Nanobody design against a YdcF family protein from Pseudomonadota

Target, the YdcF family protein: MAIYLIIFGAAVRADGSASPSLARRVDGAWRYALAQPGAVRFLATGGVGRHGPAEALVMRDLLLARGCDEQLILLETQAGDTLESVVRCERILAGLTDIELVAVCTSGYHQYRCALLLRLLGYRVALPAMPADRPFLGGFTWGRYVAKECLALPYDVLLLLLFKLGRGLRRR

Starting nanobody: DVQLVESGGGLVQPGGSLRLSCAASESILKKPALAWYRQGPGEQRELVAVIDGRGEAQYADSVKGRFTISRDNAKNMVYLLMSNLRPEDTAVYYCNRFALEPWGQGTQVTVSS

Predicted structure:
């Protein structure tokens, strides 16, 4: 049984390096993993945003630089948004039999939306403490991001419920 | 393709010191994150200390101030220096990479007066 740390992508810079936000997400995930007494696995999710390469590949390279064994890293490299990340990650997780719980590793303002979507898909979810974003974003920008999360949450919940309904109908 | 072999265990008196060694068979250009775990009689395996590829270390509260994890990348070795040992430190000690199977044989540490 293992804890699966899902790391949600953020911006990649024009030179292909991680943005500060992306790097903070990986750092928070790494520190949480180091504190776990049992088995851990990583699932990096995120496709190509404004700049390549895929966010998941940048996160993999950051994990490798910290000394993570490559066989512990699963990749989801196609998602363009949060809901797509959750759905695509669920497809990967559904093929696994050793999941104890899923840890949501993303910016704090984003964490609750990701967690709710994963709980609706039936996973036990942990919310690790992540490096704070507000000092780096400023209060106004941080408030805008929180507001965006509040608006996106009900929309994504509705779409996920429709997706689950469609899956149930196809299985019949 | 890294093999991890634990050694350096033994019998010590309370208050004594012991250095455990974890030999990595081959460094593949990376500084692998390695951790020491221990399992006492009838207990679950617990994390003791971890050192990452940047040399950052973390410790379980029960061993803070007494144990020191370190690495020697030239020799592909990670060490656990255990000082001021107590009877409750008696366990089989394992070196691993985030509890990746398979586990090594471990090395027995026994602290007894």
């Amino acid at each position: 049984m293992a804890i699966y740390l899902i790391i949600f992508g953020a911006a990649v810079r024009a030179d292909g390096s991680a943005s500060p936000s992306l790097a903070r997400r990986v750092d928070g995930a790494w520190r949480y993993a180091l504190a776990q007494p049992g088995a851990v696995r990583f699932l990096a999710t995120g496709g190509v945003g404004r700049h390549g390469p895929a966010e998941a590949l940048v996160m993999r390279d950051l994990l490798l630089a910290r000394g993570c064994d490559e066989q512990l890293i699963l990749l989801e490299t196609q998602a363009g948004d949060t809901l797509e990340s959750v759905v695509r990650c669920e497809r990967i997780l559904a093929g696994l039999t050793d999941i104890e719980l899923v840890a949501v590793c993303t910016s704090g303002y984003h964490q609750y939306r990701c967690a709710l979507l994963l709980r609706l898909l039936g996973y036990r979810v942990a919310l690790p403490a992540m490096p704070a974003d507000r000092p780096f974003l400023g209060g106004f920008t941080w408030g805008r991001y929180v507001a965006k999360e509040c608006l996106a949450l009900p929309y994504d919940v509705l779409l996920l419920l429709l997706f689950k309904l469609g899956r149930g109908l196809r299985r019949r | 393709d890294v093999q991890l072999v634990e050694s350096g265990g033994g019998l010590v008196q309370p208050g004594g010191s012991l250095r455990l060694s974890c030999a990595a068979s081959e460094s593949i250009l990376k500084k692998p994150a390695l951790a020491w775990y221990r399992q006492g009689p009838g207990e679950q395996r617990e994390l003791v200390a971890v050192i990452d590829g940047r040399g950052e270390a973390q410790y379980a509260d029960s061993v803070k101030g007494r144990f020191t994890i370190s690495r020697d990348n030239a020799k592909n070795m990670v060490y656990l220096l255990m000082s001021n040992l107590r009877p409750e430190d008696t366990a089989v000690y394992y070196c691993n990479r985030f509890a990746l199977e398979p586990w090594g044989q471990g090395t027995q540490v026994t602290v007894s007066s």

The site comprised a helical stretch of the target bearing Trp30, Arg31 and Leu34, the loop and strand from Gln36 to Phe42, and a neighbouring patch from Leu64 to Leu72. The nanobody's CDR2 faced the target's Arg66, while CDR3 lay against hydrophobic residues and reached Asp69. Each chain is numbered sequentially, with no antibody scheme. Replaced residues always belong to the nanobody, and the residues they touch to the target. Every structure and outcome here was computed, and none was measured.

Variant 1 put serine in place of both Pro32 and Gly53, lysine in place of Arg97 and proline in place of Ala99. Respectively, these had grazed the target's Gly67, hydrogen-bonded backbone to backbone with Arg66, formed a salt bridge with Asp69, and rested on Gly38 and Ala39. The variant was predicted to bind less avidly than the starting design. Ser53 added hydrogen bonds, but the pose shifted, Lys97 found no steady partner, and the nanobody's Ala33 lost Gly67. Those losses may have outweighed the gains.

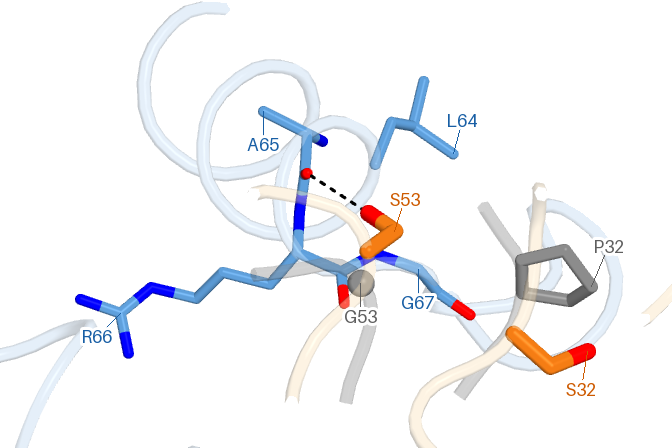
Serines in place of Gly53 and Pro32 near target Leu64 to Gly67, with old side chains gray, new ones orange and target residues blue. Dashes in these pictures mark polar contacts in a single prediction; the description keeps to bonds found in a majority of the models.

Variant 2 had glutamate in place of Gln58, which lay against the target's Leu34, and serine in place of Arg97, the partner of Asp69. Its predicted grip loosened sharply, and no reliable pose emerged. Removing the salt bridge or setting a charge beside leucine could each have been responsible.

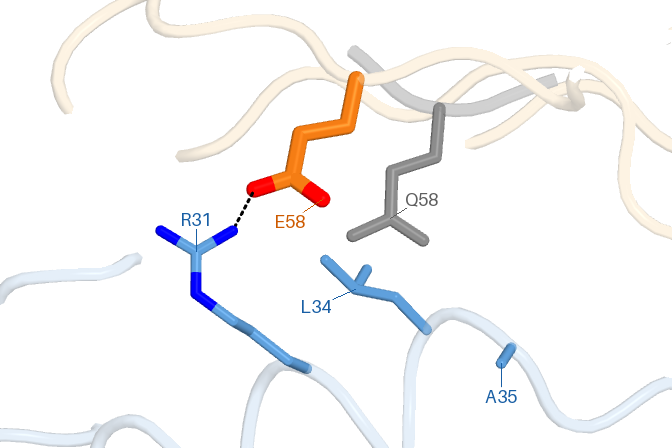
Glutamate in place of Gln58, with target Arg31, Leu34 and Ala35.

Variant 3 carried tyrosine in place of Arg54, which pressed against the target's like-charged Arg66, and methionine in place of Leu100, which touched Gln71. It was a stronger predicted hit and became the current lead. Tyr54 rested on Ala65 and Arg66, and Met100 spanned Asp69, Gln71 and Leu72. Relief of charge repulsion and methionine's longer reach both plausibly helped, despite some packing lost elsewhere.

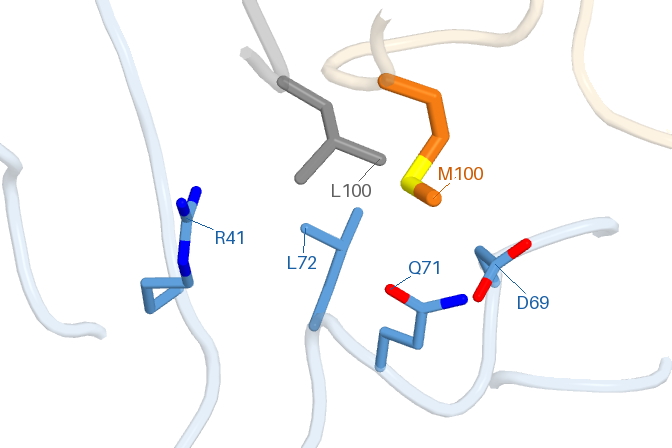
Methionine in place of Leu100, with target Arg41, Asp69, Gln71 and Leu72.

Variant 4 placed tryptophan at Asp52 and tyrosine at Phe98. The aspartate had bonded to the target's Trp30 and Arg66, and the phenylalanine had nestled among its Trp30, Ala33, Leu34 and Val40. The pair was predicted to be a major setback, with no dependable pose. It removed a salt bridge and brought a hydroxyl to a greasy patch, either of which might have been costly.

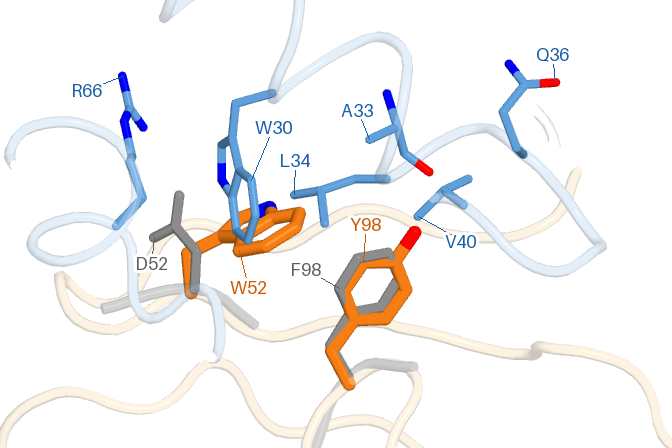
Tyrosine in place of Phe98 and tryptophan in place of Asp52, overlaid on the earlier pose, with target Trp30, Ala33, Leu34, Gln36, Val40 and Arg66.

Variant 5 had only leucine in place of Gly53, whose backbone bonded to that of the target's Arg66. Versus the current lead, it was probably a far weaker binder. The model could not place it with confidence, so no contacts explained why leucine fared badly in this sequence.

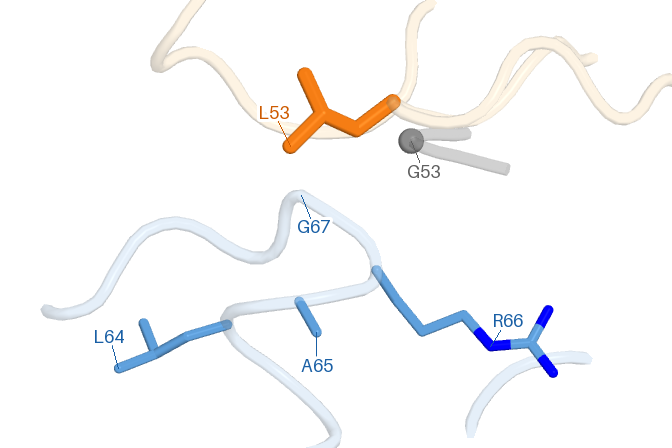
Leucine in place of Gly53, with target Leu64 to Gly67.

Variant 6 introduced tyrosine in place of Pro32, which skimmed the target's Gly67, and asparagine in place of Gln58, next to Leu34. It was expected to bind more avidly and took over as the current lead. Tyr32 reached Asp69 while Asn58 kept Leu34. The added ring contact offered an explanation, though neither replacement was tested alone.

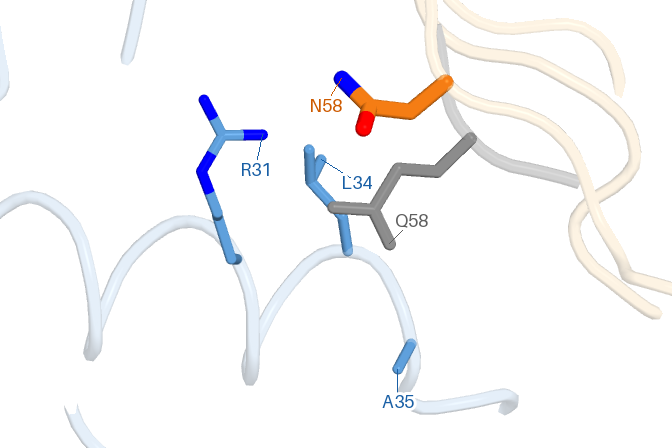
Asparagine in place of Gln58, with target Arg31, Leu34 and Ala35.

Variant 7 put proline in place of the nanobody's Ala33, which touched the target's Trp30 and bonded to the Gly67 backbone, and histidine in place of Phe98 on the hydrophobic patch. The modelled grip slackened drastically, leaving the pose uncertain. Proline lacks a backbone NH and histidine is more polar than phenylalanine, so both were plausible causes.

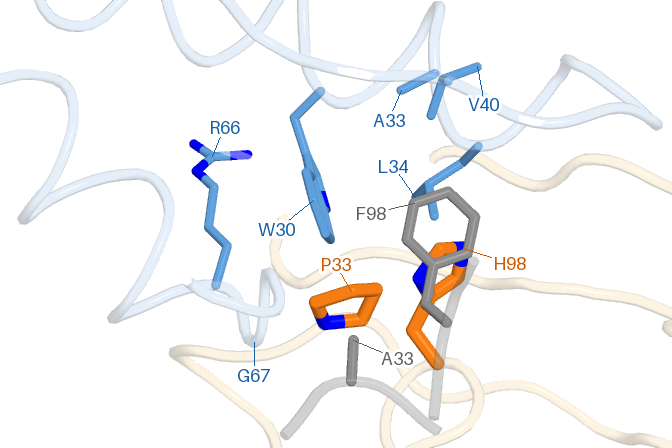
Histidine in place of Phe98 and proline in place of Ala33, with target Trp30, Ala33, Leu34, Val40, Arg66 and Gly67.

Variant 8 combined asparagine in place of Asp52, phenylalanine in place of Tyr54, proline in place of Asn58 and threonine in place of Arg97. The first two originals had met the target's Arg66, the third Leu34 and the last Asp69. This was a much weaker predicted hit, without a trustworthy pose. Removing the charges behind two salt bridges was a likely reason.

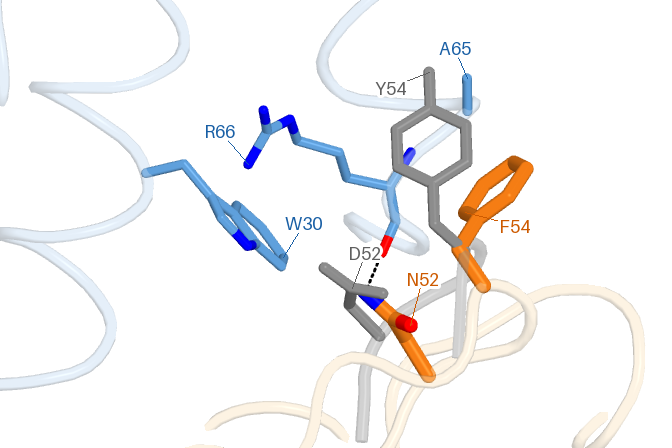
Asparagine in place of Asp52 and phenylalanine in place of Tyr54, with target Trp30, Ala65 and Arg66.

Variant 9 had tryptophan in place of Tyr32, which lay on the target's Asp69, and arginine in place of Tyr54, which lay on Ala65 and Arg66. The change was predicted to be a setback. Trp32 merely brushed Gly67, and Arg54 again put positive charge beside Arg66. A new hydrogen bond from Asn58 to the Leu34 backbone apparently could not compensate.

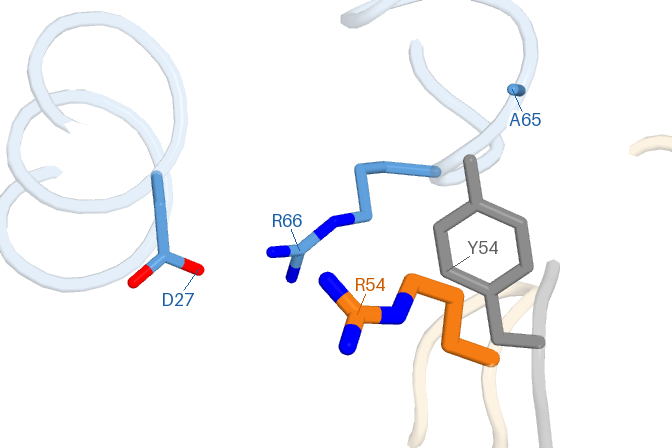
Arginine in place of Tyr54, with target Asp27, Ala65 and Arg66.

Variant 10 carried isoleucine in place of both Tyr32 and Phe98, valine in place of the nanobody's Ala33 and serine in place of Asp52. Between them, the originals had engaged the target's Asp69, Gly67, Arg66 and the patch around Trp30. Against the current lead it was probably much the weaker binder, and its pose was unresolved. With two rings and a salt bridge removed together, no single cause stood out.

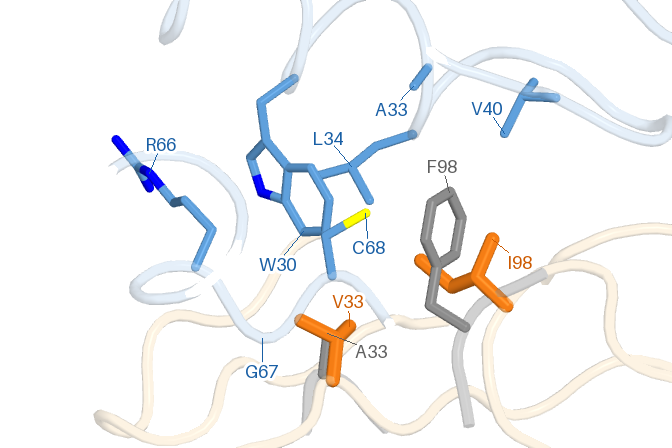
Isoleucine in place of Phe98 and valine in place of Ala33, superimposed on the earlier pose, with target Trp30, Ala33, Leu34, Val40 and Arg66 to Cys68.

Variant 11 put asparagine in place of both Lys31 and Gly53, glutamate in place of Asp52 and arginine in place of Tyr54. Lys31 had grazed the target's Leu64 and Gly67, and the others had all met Arg66. It was predicted to bind far less avidly. Glu52 kept the salt bridge, but Asn53 traded the Arg66 backbone bond for one to Ala65, and Arg54 hardly made contact. Glu56 also lost Arg66 and Asn58 lost Leu34, suggesting that CDR2 fitted less closely overall.

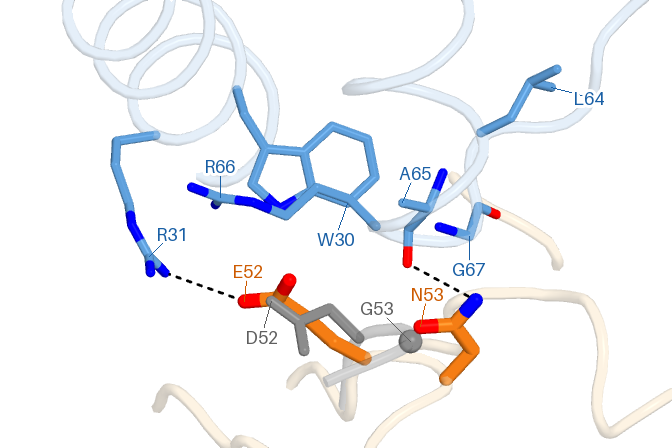
Glutamate in place of Asp52 and asparagine in place of Gly53, with target Trp30, Arg31 and Leu64 to Gly67.

Variant 12 had only arginine in place of Ala99, which by then touched the target's Leu72. Its predicted grip tightened, making it the current lead. Arg99 lay on Gly38 and hydrogen-bonded to the backbone of Gln36, Pro37 and Gly38. The long side chain probably helped by engaging more of this loop than alanine could.

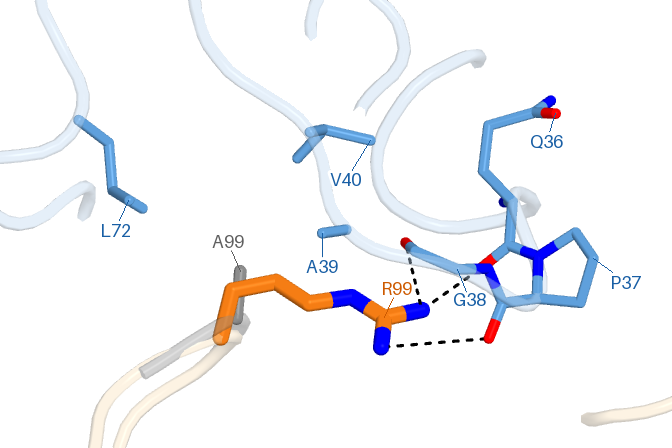
Arginine in place of Ala99, with target Gln36 to Val40 and Leu72.

Variant 13 brought serine in place of Gly53 and proline in place of Tyr54, both beside the target's Arg66. It also had leucine in place of Phe98, on Trp30, Leu34 and Val40, and glycine in place of Met100, on Asp69, Gln71 and Leu72. It was a far weaker predicted hit. Ser53 and Pro54 stayed with Arg66, but Leu98 missed Val40, Gly100 held nothing steadily, and Arg99 lost part of its loop contact. Thinner CDR3 packing was a likely contributor.

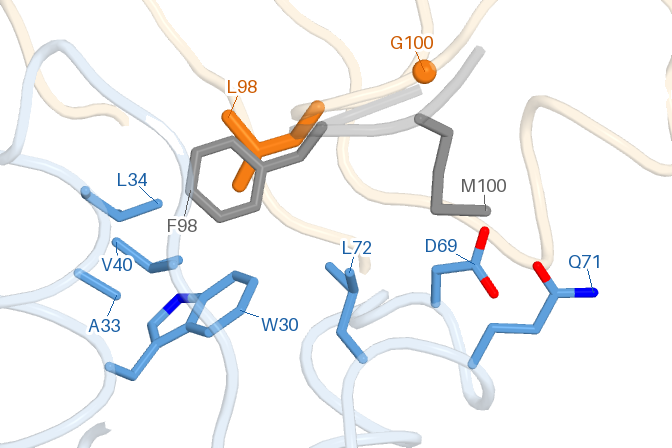
Leucine in place of Phe98 and glycine in place of Met100, with target Trp30, Ala33, Leu34, Val40, Asp69, Gln71 and Leu72.

Variant 14 put isoleucine in place of Glu56, which formed salt bridges with the target's Arg31 and Arg66, and tryptophan in place of Phe98 on the hydrophobic patch. The predicted result was a wash, and the current lead stayed. Ile56 retained only packing on Arg31, while Trp98 extended to the target's Ala33, Phe42 and Leu72. Broader packing may have offset the lost salt bridges.

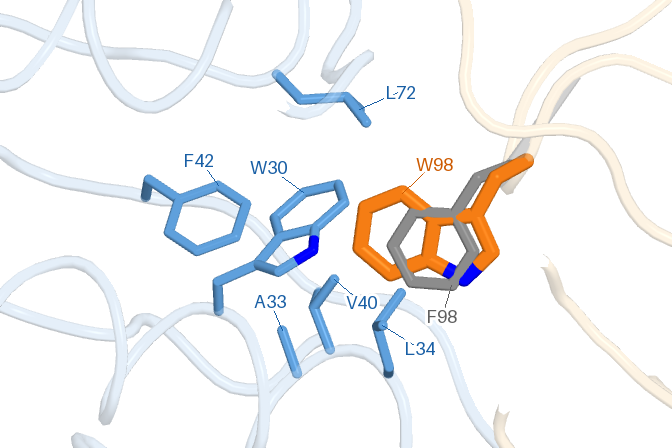
Tryptophan in place of Phe98, with target Trp30, Ala33, Leu34, Val40, Phe42 and Leu72.

Variant 15 had arginine in place of Lys31, leucine in place of both Gly53 and Glu56, and tryptophan in place of Phe98. The originals had, respectively, skimmed the target's Leu64 and Gly67, bonded to the Arg66 backbone, paired with Arg31 and Arg66, and covered the hydrophobic patch. It was probably the stronger binder and became the current lead. The nanobody's Arg31 remained peripheral, and Trp98 again spread widely. Leu56 lay on the target's Arg31 and Leu34, and Leu53 kept the backbone bond while packing against Arg66 and Gly67. The added nonpolar contact plausibly helped, but did not explain why Leu53 was accommodated here and not in variant 5.

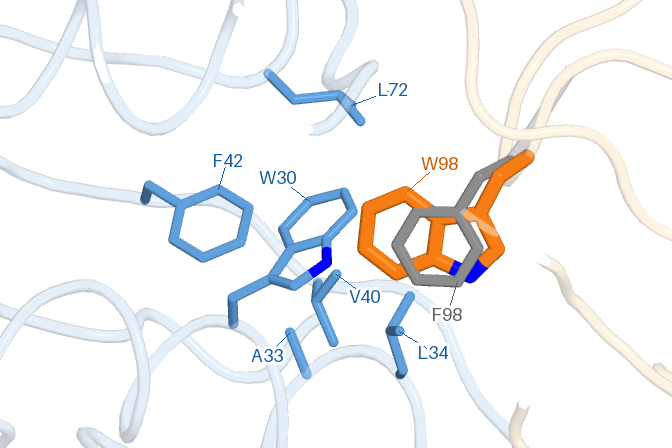
Tryptophan in place of Phe98, among target Trp30, Ala33, Leu34, Val40, Phe42 and Leu72.

Variant 16 carried tryptophan in place of Asp52, the partner of the target's Trp30 and Arg66, and tyrosine in place of Met100, which touched Asp69 and Leu72. It was expected to bind much less avidly and had no credible pose. Sharing Trp52 with variant 4 cast suspicion on that bulky, uncharged residue, although it was never tried alone.

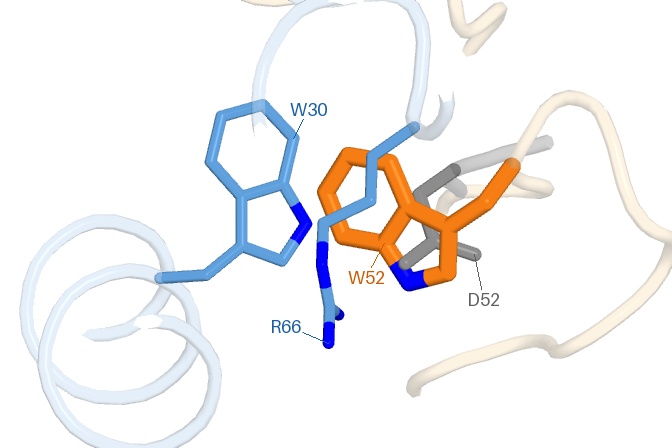
Tryptophan in place of Asp52, with target Trp30 and Arg66.

Variant 17 put glutamate in place of the nanobody's Arg31, which brushed the target's Leu64 and Gly67, and methionine in place of Arg99, bonded to the loop from Gln36 to Gly38. The predicted grip neither tightened nor loosened, so the current lead stood. Glu31 remained marginal, and Met99 settled on Ala39, Val40 and Leu72, perhaps making up in packing for the lost hydrogen bonds.

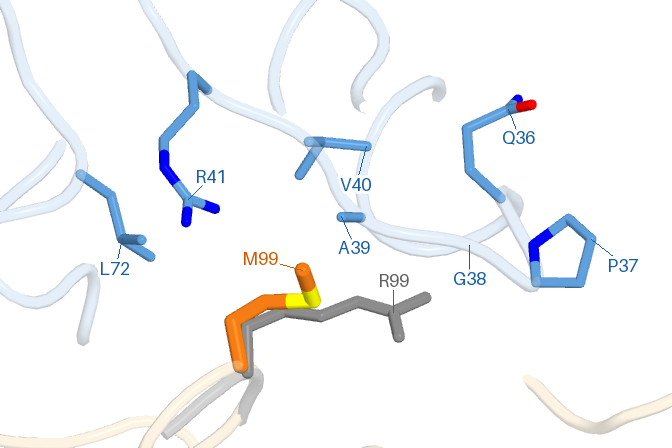
Methionine in place of Arg99, with target Gln36 to Arg41 and Leu72.

The best design was variant 15, which had a confidently modelled interface and was predicted to bind far better than the start. It carried forward Arg31, Tyr32, Leu53, Tyr54, Leu56, Asn58, Trp98, Arg99 and Met100.

Final nanobody: DVQLVESGGGLVQPGGSLRLSCAASESILKRYALAWYRQGPGEQRELVAVIDLYGLANYADSVKGRFTISRDNAKNMVYLLMSNLRPEDTAVYYCNRWRMEPWGQGTQVTVSS

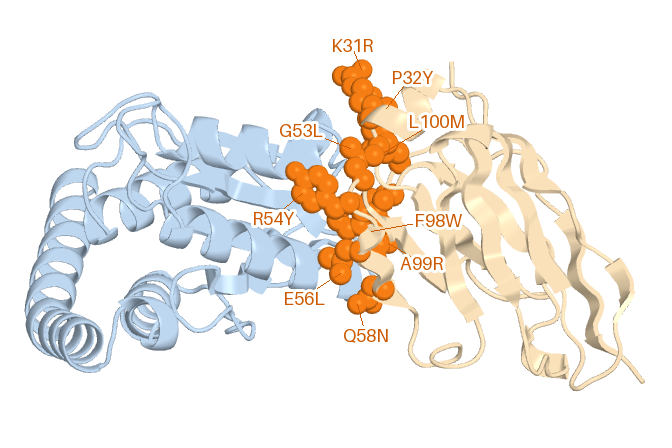
The final complex, with the target pale blue, the nanobody pale orange and side chains that differ from the start as orange spheres.

For this target, the predictions favored a large hydrophobic ring at nanobody position 98, phenylalanine or tryptophan, over the patch around the target's Trp30, Leu34 and Val40. They favored keeping the nanobody's Asp52 against Trp30 and Arg66, its Arg97 against Asp69, and its Ala33 against Gly67. Every variant that altered one of these three fared worse, though always with other replacements present.

Around that core, the predictions favored tyrosines at nanobody positions 32 and 54, asparagine at 58, methionine at 100 and a long side chain at 99, where arginine gave the only isolated gain. Leucine suited position 56 in combination, and position 31 appeared indifferent to charge. Position 53 seemed to need its backbone bond to the target's Arg66, with leucine acceptable only in the right company. The choices to avoid, inferred mostly from combined replacements, were positive charge at 54, bulk at 52, a smaller or more polar residue at 98, and glycine at 100.